# A nanobody against a KTSC domain-containing protein

A helix-borne tyrosine, with a ring for packing and a hydroxyl for hydrogen bonding, marks this site on a KTSC domain-containing protein from Pseudomonadota. The binder is a 124-residue nanobody. All structures and binding outcomes described here are computed predictions, not measurements.

Target sequence: MHTANSIPLMKVTSSQIAAIGHNPATETLAIQFFHKGAPGNVYHYHNFSAAEYTAFAGAESIGRHFKQHIKPHAQKHPYQNMGVPSATPAAEVAVEQQKQEQAA

Starting binder: DVQLVESGGGLVQPGGSLRLSCAASGRIFSIYSMGWFRQAPGKEREFIGAISWSSGSTYYAVSEKGRFTISRDNSKNTLYLQMNSLRPEDTAVYYCAALVMLQGNPRRVSVYYWGQGTLVTVSS

In silico complex, binder last:
């Protein structure tokens, strides 16, 4: 059985946030913050829907999205410090972009 | 109760074409980006391509070289894979997937839901 530390994380480009992940079944967002320049503890934010995660993960700035839309709403998203991560990173799929089509 | 159900697989001759469908339940199409993967016997599951939830842009693995086209019909909650110029090495189980592209990057995806798969056999 996975513990609360078992949400797979993907590294992100951000000055404050090292990695993020989500468990849609438990609606739990995982954020690993930097601490003194190195990846630090993982925090779990609850009541965090798949739609909210898709918007967060897709944001141009992960850090700005957190500060504007997640951090100010602690009552909506109660959170816990989960300590040092034990989860395997989320699977990444290597994609070489050959063609891009946009549906209008 | 998320469900992804593929259909349209079968036996096809080399050089032939086949269109696969993936029916999605619930609100998957309004939440997740969608993609196609395949797994040939004895091989690891391989990315084919995806269509972005937010932009509708499509992305393909280099190995496909324009033979496959991904599209979606949001009114029917259906994802399609059009496969042309099929070869025996395209024989595989094809999977529909609901996924998230990290920061909009198609090279960095997390798959959250898989379909059960549909078998495509390319043989004379």
């Amino acid at each position: 059985m996975h513990t609360a530390n078992s949400i797979p994380l993907m590294k992100v480009t951000s000055s404050q946030i090292a990695a993020i992940g989500h468990n849609p079944a438990t609606e739990t967002l995982a954020i690993q913050f930097f601490h003194k320049g190195a990846p630090g503890n993982v925090y779990h934010y609850h009541n965090f829907s798949a739609a909210e995660y898709t918007a967060f993960a897709g944001a141009e700035s992960i850090g700005r999205h957190f500060k504007q839309h997640i951090k100010p709403h602690a009552q909506k998203h109660p959170y816990q410090n989960m300590g040092v991560p034990s989860a395997t990173p989320a699977a990444e799929v290597a994609v070489e972009q050959q063609k891009q089509e946009q549906a209008a | 109760d998320v469900q992804l159900v593929e259909s349209g697989g079968g036996l096809v001759q080399p050089g032939g074409s086949l269109r696969l469908s993936c029916a999605a339940s619930g609100r998957i199409f309004s939440i997740y980006s969608m993609g196609w993967f395949r797994q040939a016997p004895g091989k690891e599951r391989e990315f084919i391509g995806a269509i972005s939830w937010s932009s509708g842009s499509t992305y393909y693995a280099v190995s496909e070289k324009g033979r496959f086209t991904i599209s979606r019909d949001n009114s029917k909650n259906t994802l399609y894979l059009q496969m042309n110029s099929l070869r025996p090495e395209d024989t595989a189980v094809y999977y529909c997937a609901a996924l998230v592209m990290l920061q909009g990057n198609p090279r960095r995806v997390s798959v959250y839901y898989w379909g059960q798969g549909t078998l495509v056999t390319v043989s004379s």

Numbering is sequential along each chain and follows no antibody scheme. The binder's third complementarity-determining loop, CDR3, covers that tyrosine, target Y53, along with target M10, I20 and P24. CDR1 rests on the same helix, while framework residues meet the target's C-terminal tail.

## Along the target's tail

The first step is P106Y, at a CDR3 proline that only grazes target V95. The variant is predicted to bind less avidly than the starting design. It has no reliable bound arrangement, and so faint an original contact does not explain the loss.

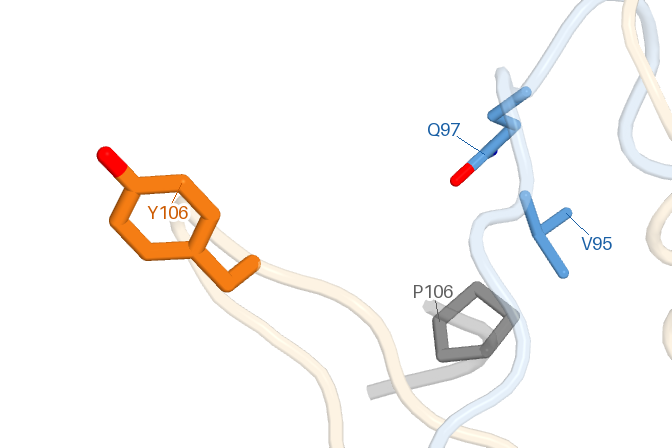
P106Y, overlaid on the earlier pose near target V95 and Q97, with the old side chain gray, the new one orange and target residues blue. Here and below, any dashes link polar atoms that lie close in one sampled model; the text counts only contacts that most of the models share.

Y59Q replaces a CDR2 tyrosine that brushes target K99. The prediction for this pairing is unfavorable. Glutamine's contacts are uncertain, but the ring may offer support that a flexible amide cannot.

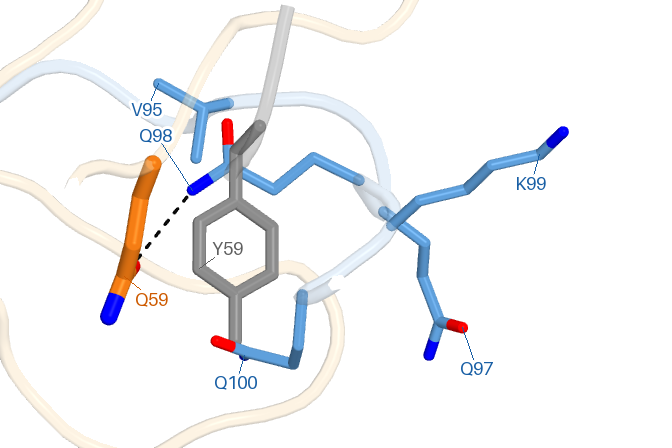
Y59Q beside target V95 and Q97 through Q100.

Y59L puts a branched hydrocarbon in place of the same tyrosine near target K99. The computed consequence is weakened binding. No dependable pose emerges, and hydrophobicity alone appears insufficient here.

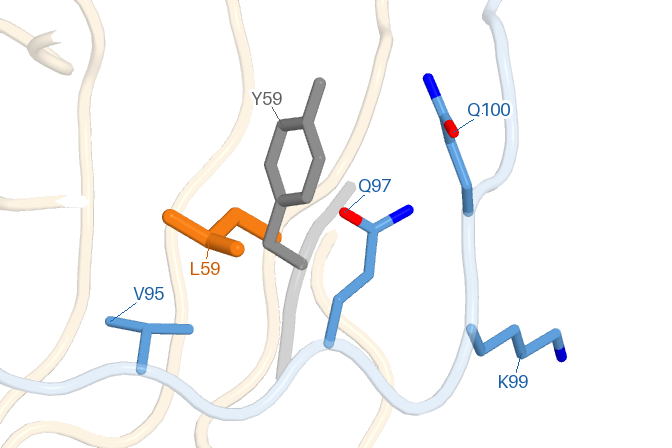
Y59L, overlaid near target V95, Q97, K99 and Q100.

P106V exchanges the proline beside target V95 for a residue of similar size. In this variant, the modelled interaction is weakened. Its placement is unresolved, but the result suggests that bulk is not the only issue.

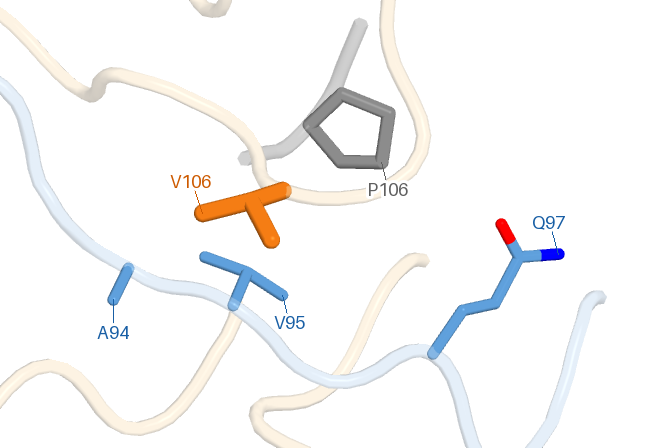
P106V, overlaid near target A94, V95 and Q97.

## The hydrophobic patch and its surroundings

V100F enlarges the CDR3 valine that lies against target Y53. The variant is expected to bind far less avidly than the starting design, still the best so far. With no trustworthy pose, crowding of the target helix by the phenyl ring remains an inference.

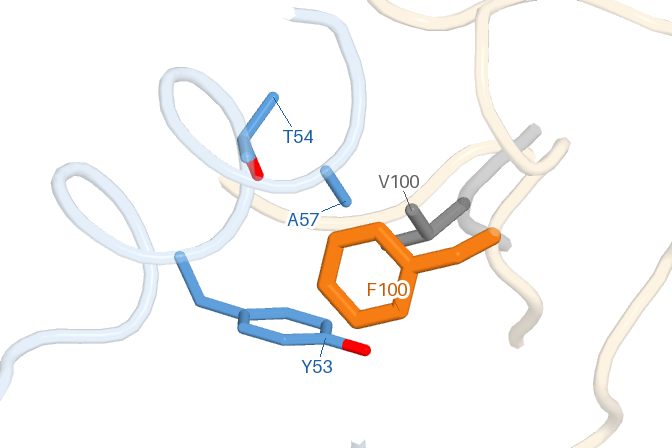
V100F beside target Y53, T54 and A57.

L102P alters the CDR3 leucine nestled against target M10 and I20. The prediction is strongly unfavorable. New contacts cannot be assigned, but proline has less reach and lacks a backbone NH, so it may spoil both packing and loop shape.

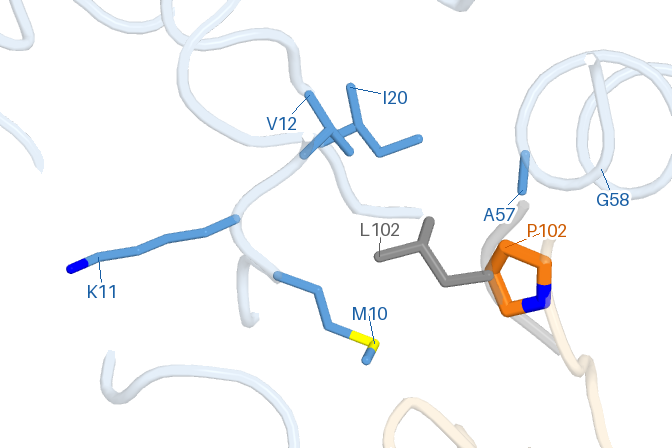
L102P, overlaid near target M10, I20 and A57.

Back in CDR2, Y59E makes an acid of the tyrosine that skims target K99. The predicted consequence is weaker binding. No clear pose supports a salt bridge to that lysine, and losses with amide, aliphatic and acidic replacements suggest a preference for tyrosine's ring.

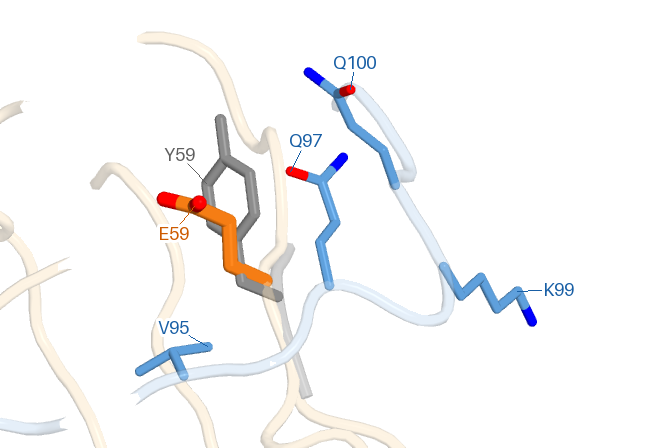
Y59E, overlaid near target Q97, K99 and Q100.

S110G removes a CDR3 side chain in light contact with target M10, A90 and A91. In this variant, the computed interaction is greatly weakened. The bound geometry is uncertain, and glycine may leave the loop too flexible.

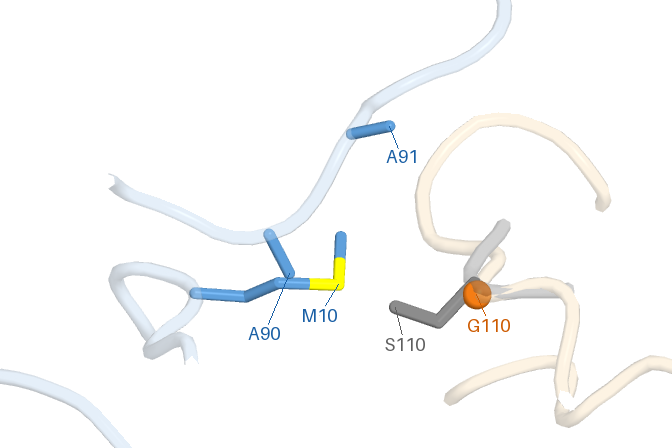
S110G, overlaid near target M10, A90 and A91.

P106N puts a small polar residue where proline grazes target V95. The variant is predicted to bind much less avidly than the best design so far. It finds no convincing pose, perhaps because CDR3 needs proline's backbone restraint.

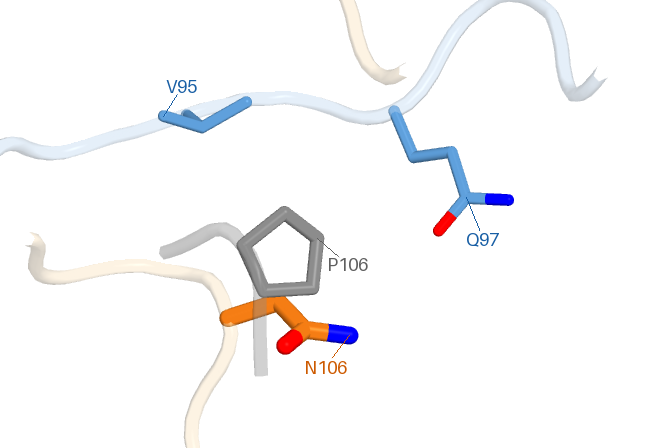
P106N, overlaid near target V95 and Q97.

Y112E replaces the CDR3 tyrosine resting on target P24. This pairing is modelled as highly unfavorable. Glutamate cannot be placed with confidence, but a carboxylate is probably a poor substitute for an aromatic face against proline's nonpolar ring.

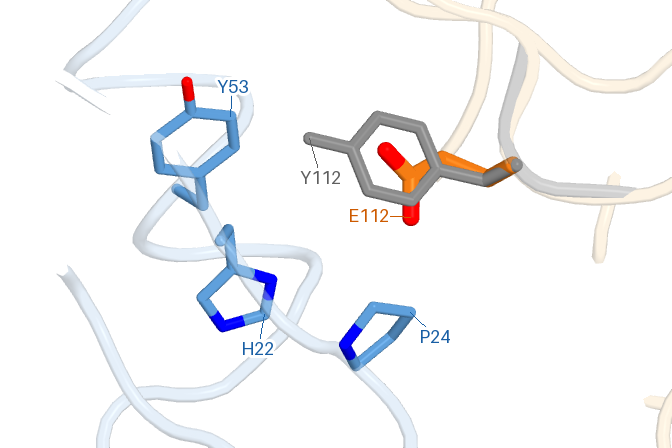
Y112E, overlaid near target H22, P24 and Y53.

## The polar margins

S57K lengthens a CDR2 serine that just reaches target E101 and Q102. The predicted consequence is strengthened binding. Lysine lies along target E101 and forms a salt bridge with it, so reach and complementary charge plausibly explain the gain. This becomes the best design so far, and K57 is carried forward.

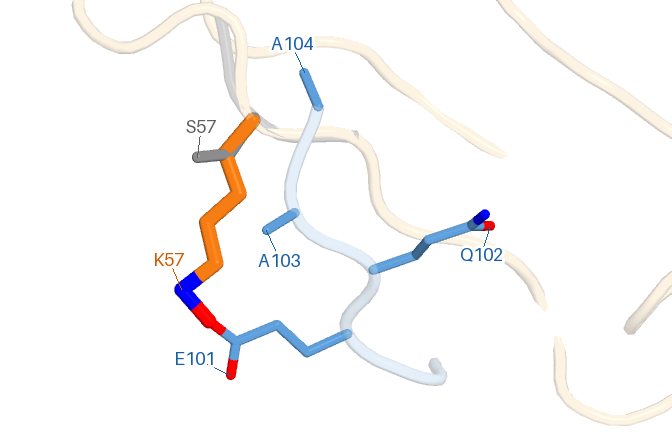
S57K near target E101 through A104, with the old binder laid onto the new pose.

R108Y replaces a CDR3 arginine that hydrogen-bonds to the backbone of target K11. In this variant, the modelled interaction is much weaker than in the S57K design. No reliable pose results, and tyrosine probably cannot reproduce arginine's long, flexible approach to the backbone.

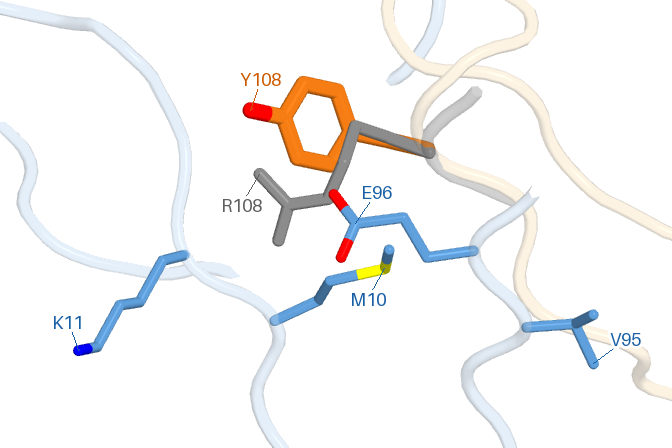
R108Y, overlaid near target M10, K11, V95 and E96.

P106E introduces a charge at the CDR3 proline, which now brushes target Q97. The variant is expected to bind far less avidly than the best design so far. Its contacts are unresolved, but losses with such different replacements point to a role for proline in shaping the loop.

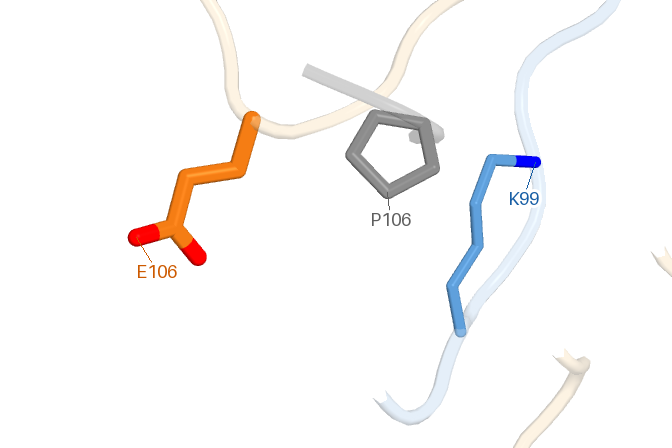
P106E, overlaid near target K99.

R108E reverses the charge of the arginine bonded to the target's K11 backbone. The prediction is sharply unfavorable. Although the pose is uncertain, glutamate cannot donate a side-chain hydrogen bond to a carbonyl, so it may forfeit the same contact as tyrosine.

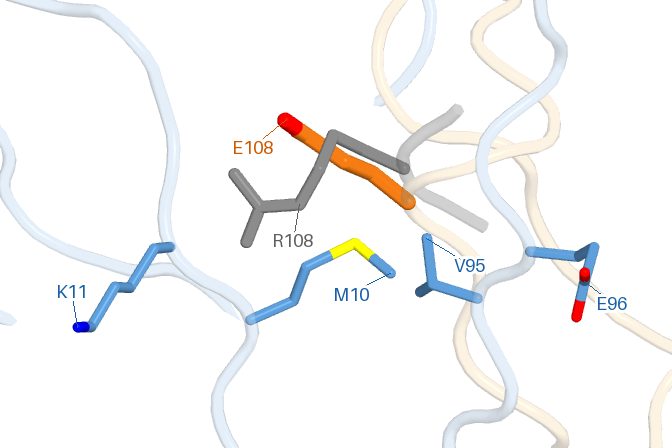
R108E beside target M10, K11, V95 and E96.

## The target's strand and adjoining loop

S110Q extends the CDR3 serine, now in marginal contact with target M10. The computed consequence is greatly strengthened binding. Glutamine packs against target M10 and hydrogen-bonds to both target Y53 and the backbone of I20 in the strand. Its amide can donate and accept hydrogen bonds, and apparently reaches partners that serine and glycine cannot. Q110 joins K57 in the best design so far.

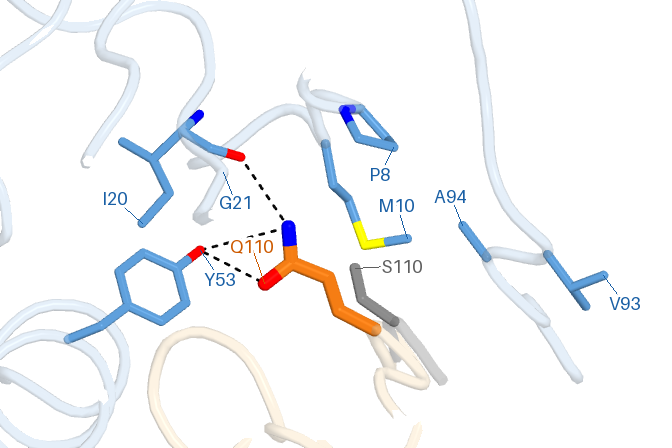
S110Q among target M10, I20, G21 and Y53.

Y113K changes a CDR3 tyrosine at the fringe of target P24. In this variant, the predicted interaction is greatly weakened. Lysine makes no lasting target contact and the binder shifts position, suggesting that the ring helps to brace CDR3.

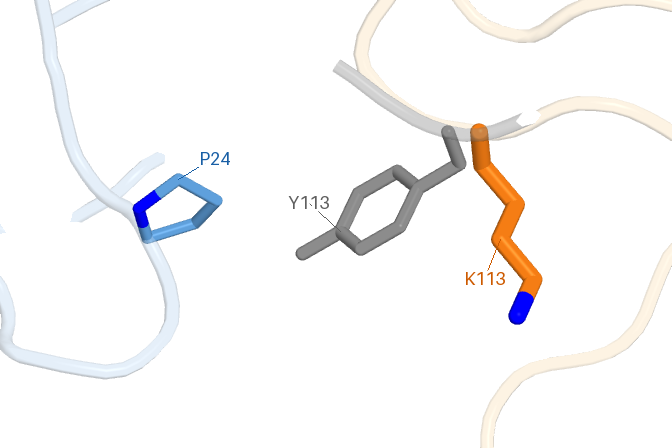
Y113K beside target P24.

## CDR2 away from the contact surface

W53S trims a binder tryptophan that has no persistent contact with the target. The variant is predicted to bind more avidly than the best design so far, and the substitution is kept. Serine makes no persistent contact either, so direct interactions do not explain the gain.

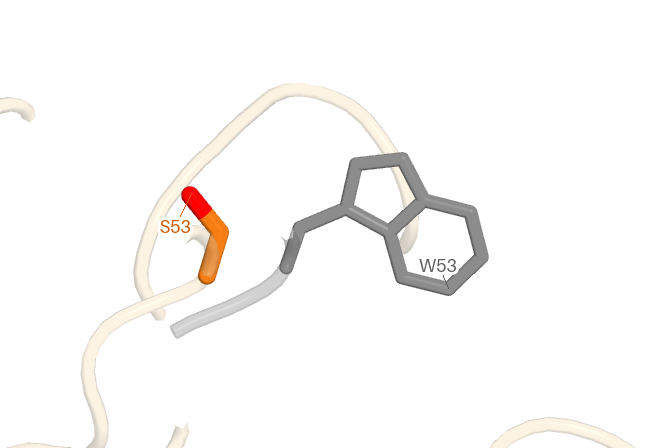
W53S, with no target residue close enough to draw.

## The whole interface

The best design overall is W53S+S57K+S110Q, with predicted binding far better than that of the start.

Final binder: DVQLVESGGGLVQPGGSLRLSCAASGRIFSIYSMGWFRQAPGKEREFIGAISSSSGKTYYAVSEKGRFTISRDNSKNTLYLQMNSLRPEDTAVYYCAALVMLQGNPRRVQVYYWGQGTLVTVSS

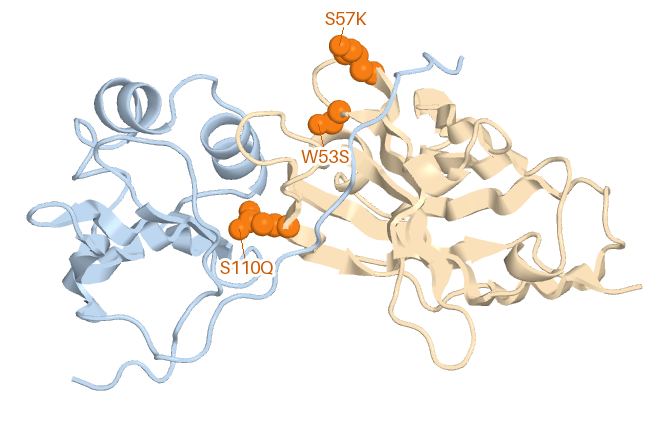
The final complex, with the target pale blue, the binder pale orange and the side chains changed from the start as orange spheres.

The predictions favor an interface carried mainly by CDR3. It wants compact V100 against target Y53, aliphatic L102 against target M10 and I20, and aromatic Y112 against target P24. Long polar side chains complete the fit: R108 reaches the target's K11 backbone, and Q110 links the target's I20 backbone to Y53. Binder I31, Y32, F37, F47 and Q103 also make contacts, though no substitution tests them.

In CDR2, the predictions favor a small serine at 53, lysine at 57 and tyrosine at 59. The K57 salt bridge is not among the final design's contacts, where binder Y60 lies against target E101, so that charge pair should not be treated as a fixed anchor.

The changes to avoid, by these predictions, are a bulky ring at binder position 100, proline at 102, glycine at 110, an acid at 112 and loss of arginine at 108. Binder Y59, P106 and Y113 are also best retained: they touch the target only lightly when tested, yet every replacement tried weakens predicted binding.